Interviewer: The target is a peptidylprolyl isomerase from Ochrophyta.

Target sequence: MRLRAHSQFFISVLPQSKILILSKHTRTGSKPSPGSNVKAHYTGWLDSFNSDKKFDSSYDRSKPFTFRVGTGQVIKGWDECVLDMKVGEKRQVVIPSNLGYGERGAGGIIPGGATLYFEMELLAIA

Starting minibinder: MREEIVKRLKEYLKERGIQFAGDDKELYDIFLDYFNNGTPSNLPYSEEFYDALDELKEEVEKELQ

Here is the predicted structure of the unmutated complex.
Amino acid sequence: MRLRAHSQFFISVLPQSKILILSKHTRTGSKPSPGSNVKAHYTGWLDSFNSDKKFDSSYDRSKPFTFRVGTGQVIKGWDECVLDMKVGEKRQVVIPSNLGYGERGAGGIIPGGATLYFEMELLAIA
Amino acid sequence: MREEIVKRLKEYLKERGIQFAGDDKELYDIFLDYFNNGTPSNLPYSEEFYDALDELKEEVEKELQ
Repeated sequence: MRLRAHSQFFISVLPQSKILILSKHTRTGSKPSPGSNVKAHYTGWLDSFNSDKKFDSSYDRSKPFTFRVGTGQVIKGWDECVLDMKVGEKRQVVIPSNLGYGERGAGGIIPGGATLYFEMELLAIA
Repeated sequence: MREEIVKRLKEYLKERGIQFAGDDKELYDIFLDYFNNGTPSNLPYSEEFYDALDELKEEVEKELQ
């Protein structure tokens, strides 16, 4: 049953699409429940992964980021991604601005309308 | 005082449906970094979290005048 749906299937990258997962390493660990405390390492860039536009990294502080997932403590793209991650998983995700900081931006560092490039590693569920 | 700042910030976060996943010192340090430098150390907090920080920053600025 082979159809020409392949070409239509590949129009998936729309400007306002949901988060885009470019790589992940599958693990057997549990996914966090909404409301769980989690520990994660991350690096964030503007423009592209591993670019000179890194805006934040928990690795640079040698301290994992602890947050309560699924509760709006972090941007929507993070909540969506981390709720789908298993402990030990590492992902590269592209977060469109509507799941990030919108037109407003953040902290004088993230401009309005920015697409965010994050590499995230879920270390633990507390 | 630090205790009052943390109490107010917890209230503002709670009003926005956020329960913070750290201790009081960590929450205070987030506010201080934001107040003094315009950004906390970890950036990925939500717009609602930043709104709570802004609300408290505005109040503190008025109290310092």

Designer: All structures here are computed, and every statement about binding is a prediction from a modeled interface, not a measurement.

Interviewer: The first step is P44R in the binder. What does the proline touch?

Designer: This loop residue rests against the target's Y42, F65 and W78, and forms a backbone hydrogen bond with I75. With arginine, predicted affinity falls sharply and no reliable bound arrangement emerges. A long, charged side chain probably cannot fit this aromatic pocket.

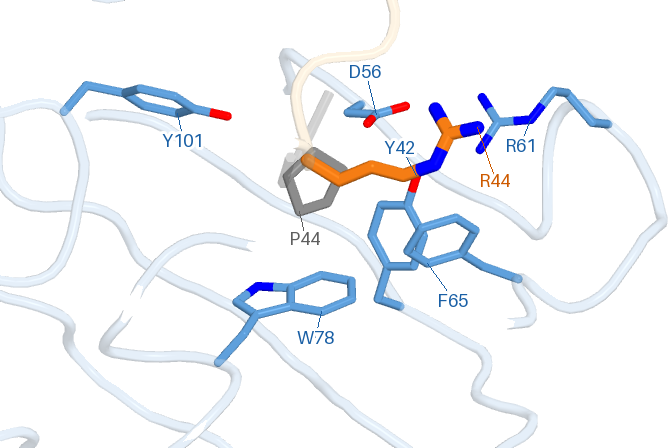
P44R near target Y42, F65 and W78, with the old side chain gray, the new one orange and target residues blue. Only one of the repeated predictions is pictured each time, with dashes for its possible hydrogen bonds; the text goes by what most predictions agree on, which may be fewer bonds.

Interviewer: What about E47Q, in the binder's third helix?

Designer: The glutamate lies against target Y101. Predicted affinity holds about steady. Glutamine leans on target R104 instead, while binder Q19 and N42 each lose a hydrogen bond. The negative charge seems dispensable.

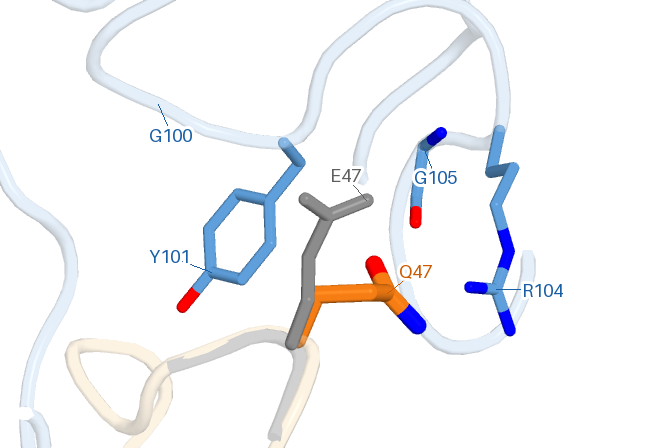
E47Q beside target Y101 and R104.

Interviewer: And its neighbor, with E48K?

Designer: E48 has no lasting contact with the target. Predicted affinity falls. Lysine makes none either, but binder T39, S41 and N42 lose interactions, so the charge reversal may disturb that loop indirectly.

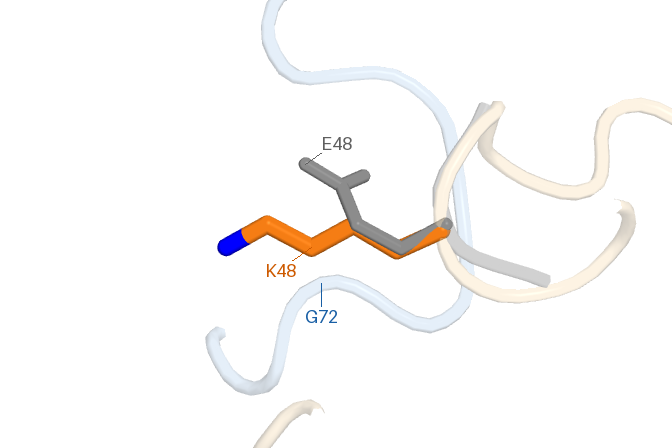
E48K with target G72.

Interviewer: What happens with F49Q?

Designer: The phenylalanine, also in the third helix, sits against target Q73. The substitution lowers predicted affinity and leaves the binder's placement uncertain. Glutamine may be a poor replacement for the ring's flat, nonpolar surface.

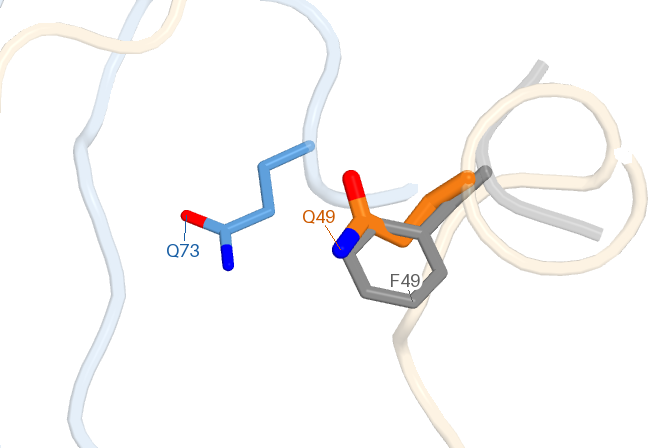
F49Q next to target Q73.

Interviewer: Back in the loop, how does S46M fare?

Designer: Serine hydrogen-bonds to the backbone of target G72, pairs backbones with Q73 and touches V74. Predicted affinity drops steeply, with no dependable model of the complex. Methionine lacks the hydroxyl and is probably too bulky for so close an approach.

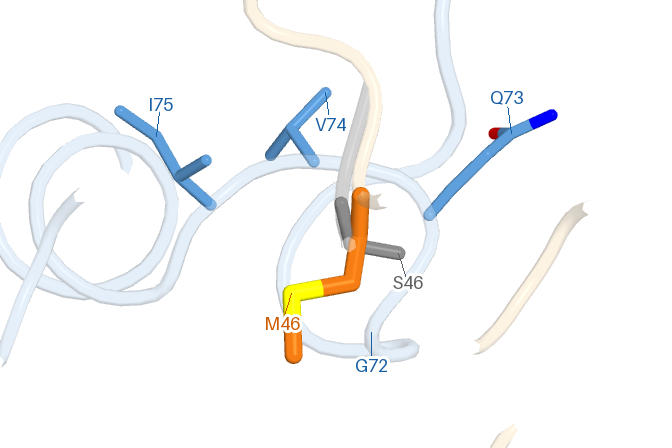
S46M alongside target G72, Q73 and V74.

Interviewer: What does Y45A do?

Designer: This loop tyrosine contacts target F65 and Q73, and has a backbone hydrogen bond to Y101. With alanine, predicted affinity falls and the docking becomes uncertain. The ring likely helps seat the loop.

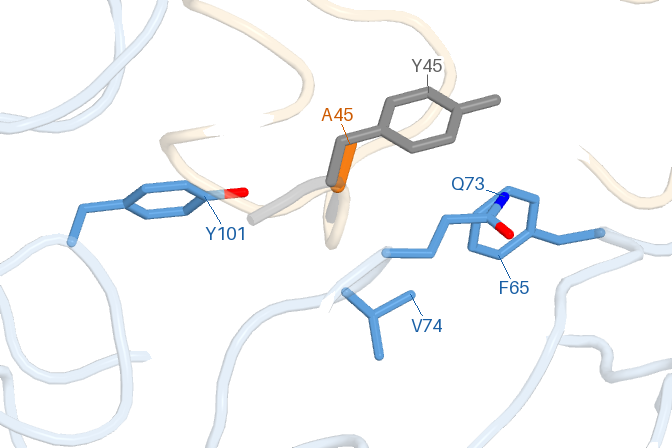
Y45A among target F65, Q73 and Y101.

Interviewer: How about P44V?

Designer: The starting design is still the reference, with proline against target Y42, F65 and W78. Predicted affinity rises, and this becomes the new reference. Valine keeps those contacts and the I75 bond, reaches target F118 and gains a backbone hydrogen bond to Y101, although binder L43 loses its own bond to Y101. A compact, branched side chain appears to fill the pocket better.

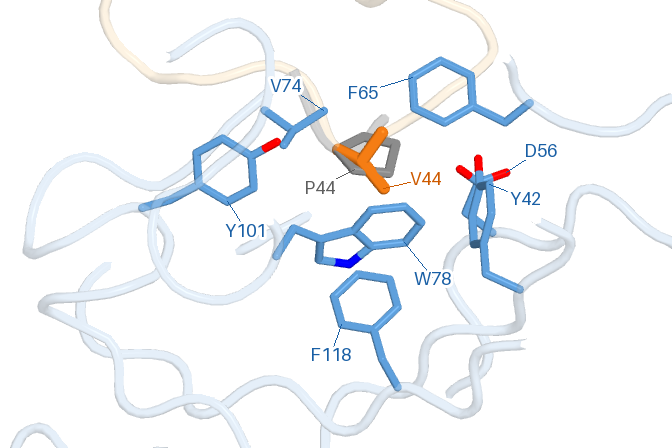
P44V with target Y42, F65, W78 and F118.

Interviewer: Next is G38L, earlier in that loop.

Designer: The glycine only grazes target G107. Predicted affinity goes down. Leucine finds no stable partner, and binder Q19, T39 and Y50 lose the contacts they gained with V44. The loop may need glycine's flexibility.

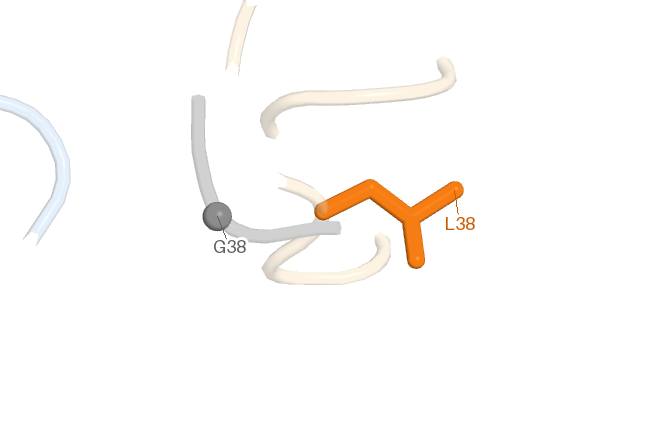
G38L, with no target residue near enough to draw.

Interviewer: And V44I?

Designer: Valine touches target Y42, F65, W78 and F118. Adding one carbon lowers predicted affinity. Isoleucine contacts target V74 but no longer F118, and new contacts elsewhere do not compensate. I infer that the pocket has a tight size limit.

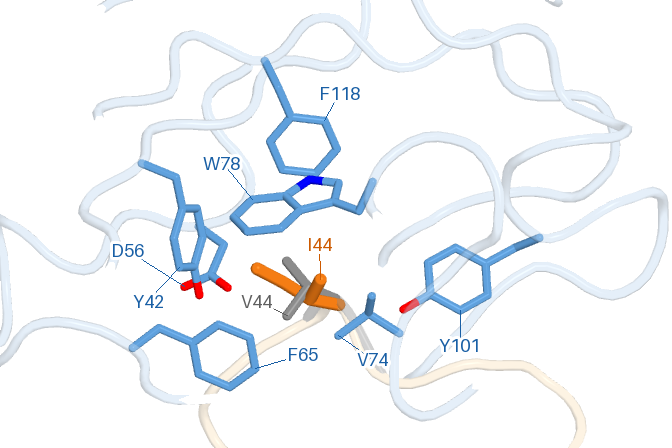
V44I with target V74, W78 and F118.

Interviewer: What comes of E47L?

Designer: In the current reference, the glutamate touches target Y101 and has a salt bridge and a backbone hydrogen bond with R104. Predicted affinity rises, so L47 is carried forward. Leucine lies against both residues, and binder L43 regains its backbone bond to Y101. Since glutamine made little difference earlier, nonpolar packing is a likelier explanation than simply removing the charge.

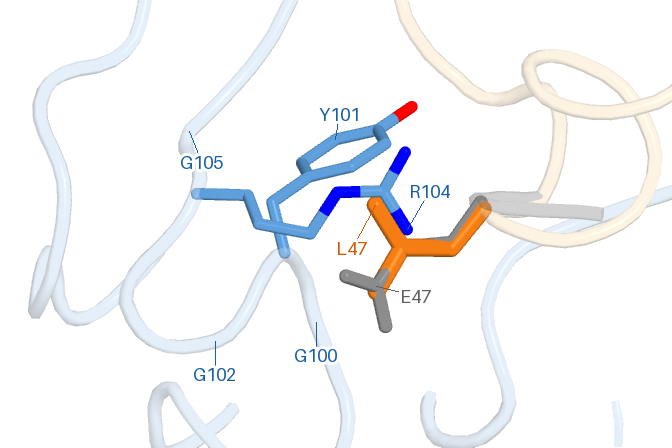
E47L beside target Y101 and R104.

Interviewer: Now D23S, L32I and L43I come together.

Designer: D23, in a loop, and L32, in the second helix, have no steady target partners. L43 touches target F55, D56 and I109, with backbone bonds to D56 and Y101. Predicted affinity falls a long way. I43 keeps all of that and adds target I110, while binder Q19 lets go of R68 and T39 of G107. No single substitution can be blamed, though the distant ones might alter the binder's fold.

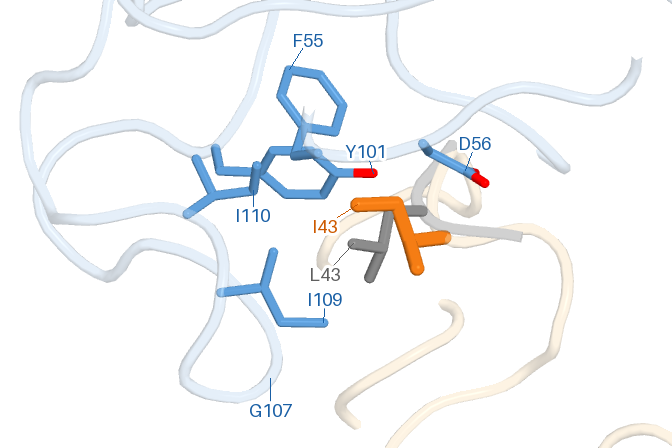
L43I near target F55, D56, I109 and I110.

Interviewer: What if L43I comes with Y12K and I30V?

Designer: Y12 and I30, in the first and second helices, lack lasting target contacts, and L43 sits as before. Predicted affinity rises, and all three enter the reference. I43 trades target I109 for I110 and loses the Y101 bond, while K12 and V30 stay off the interface. Binder F20 gains target Q73 and A21 gains T66, though Q19 loses its bond to R68. Isoleucine is evidently tolerated, but the credit cannot be divided.

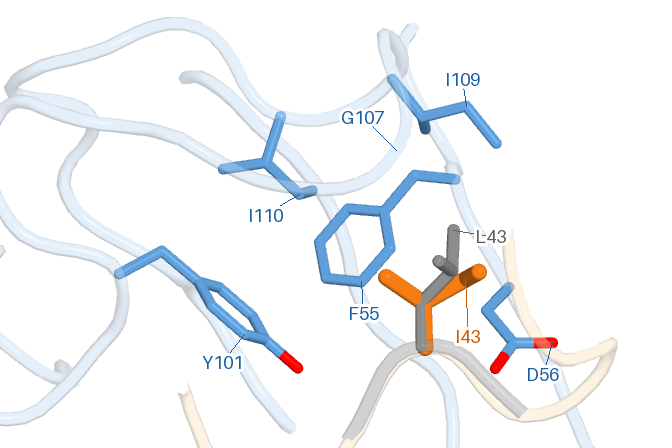
L43I with target F55, D56, Y101 and I110.

Interviewer: Does G17N change anything?

Designer: This loop glycine just brushes target T71. Predicted affinity is essentially unchanged. Asparagine is equally peripheral, which probably explains why.

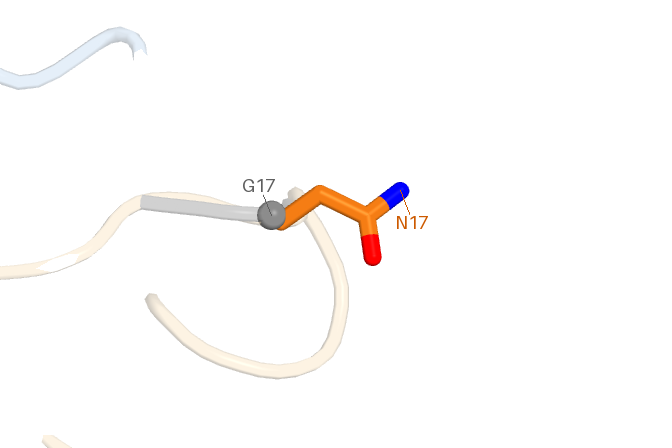
G17N, with no target residue in drawing range.

Interviewer: How about F49W?

Designer: Phenylalanine still rests on target Q73. There is a large fall in predicted affinity. Tryptophan keeps the contact and adds a hydrogen bond to Q73's backbone, but binder F20 loses its contact with Q73. The bigger ring may crowd this spot, though the contacts hardly explain so large a loss.

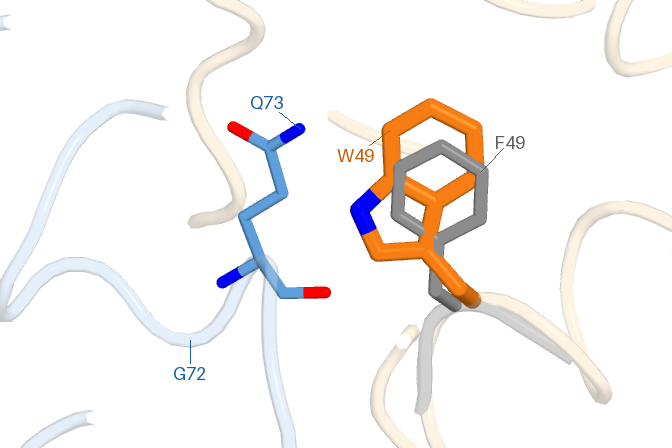
F49W by target G72 and Q73.

Interviewer: And Q19E?

Designer: This loop glutamine touches target R68 and T71, with a backbone bond to T71. Predicted affinity stays about level, so Q19 remains. Glutamate gives up T71 for a backbone bond to R68, and binder F20 loses Q73. No salt bridge appears, so the nearby opposite charge seems to offer little.

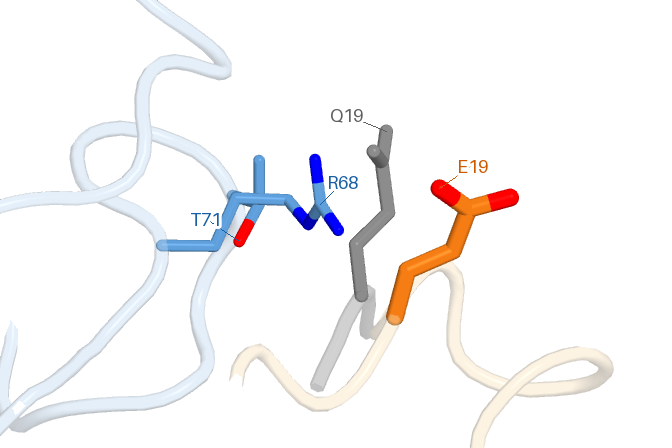
Q19E near target R68 and T71.

Interviewer: What about A21T, I43T and Y45L together?

Designer: A21, in a loop, contacts target T66, F67 and R68, with a backbone bond to Q73. I43 touches F55, D56 and I110, and Y45 touches F65 and Q73. Predicted affinity plunges. T43 keeps its contacts, but T21 retains only R68, now with a hydrogen bond, and L45 only its backbone bond to Y101. Binder Q19 detaches too. Lost packing is a plausible cause, though no substitution is isolated.

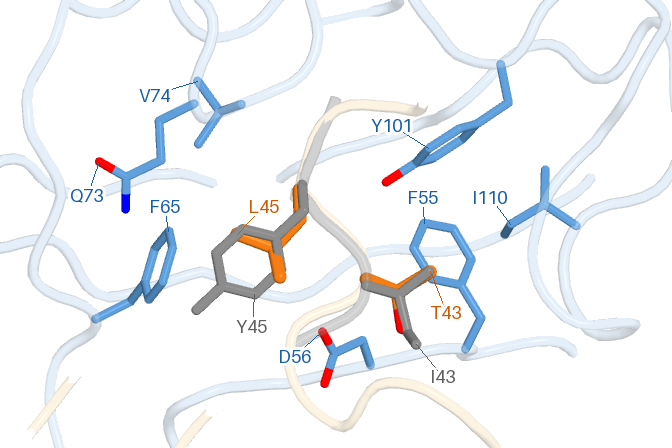
I43T and Y45L with target F55, D56, F65 and Q73.

Interviewer: And Y45A with Y50M and D51P?

Designer: Y45 lies against target F65 and Q73. In the third helix, Y50 touches target Y101 and A106, and D51 forms a salt bridge with R104. Predicted affinity falls heavily, and no convincing complex is modeled. Y45A was unfavorable alone; removing another ring and putting proline in a helix may add to the damage.

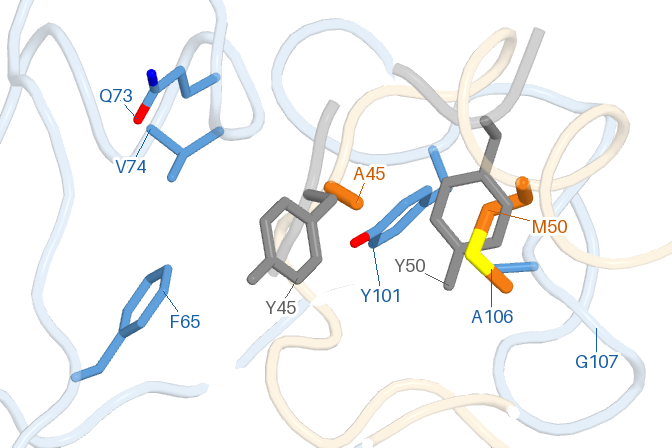
Y45A and Y50M near target F65, Q73, Y101 and A106.

Interviewer: Which design comes out best?

Designer: The reference from step 12, carrying Y12K, I30V, L43I, P44V and E47L. Its predicted affinity is far above the starting design's, and its interface is modeled with confidence.

Final sequence: MREEIVKRLKEKLKERGIQFAGDDKELYDVFLDYFNNGTPSNIVYSLEFYDALDELKEEVEKELQ

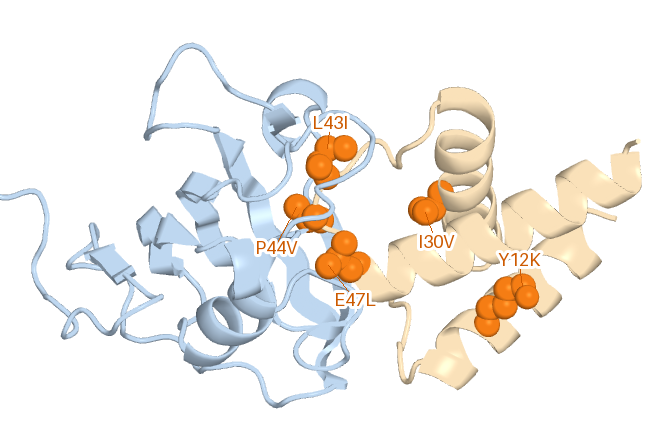
The final complex, with the target pale blue, the binder pale orange and side chains that differ from the start as orange spheres.

Interviewer: What does this target want from a binder?

Designer: The predictions favor a closely fitted loop at binder positions 43 to 46. Position 44 wants a compact nonpolar side chain, valine being the best tried, among target Y42, F65, W78 and F118. Around it, they favor leucine or isoleucine at 43 against target F55, tyrosine at 45 against F65 and Q73, and serine at 46 bonding to G72's backbone.

In the following helix, they favor leucine at 47 against target Y101 and phenylalanine at 49 on Q73. Binder Y50 and D51 add packing and a salt bridge, and residues 18 to 21 form a second patch around target R68 and Q73, but their individual worth is less certain.

The predictions argue against a long charged residue or even isoleucine at 44, bulk at 38 or 46, lysine at 48, removing the ring at 45, and either glutamine or tryptophan at 49. Here, fit appears to matter more than an extra hydrogen bond or an opposite charge.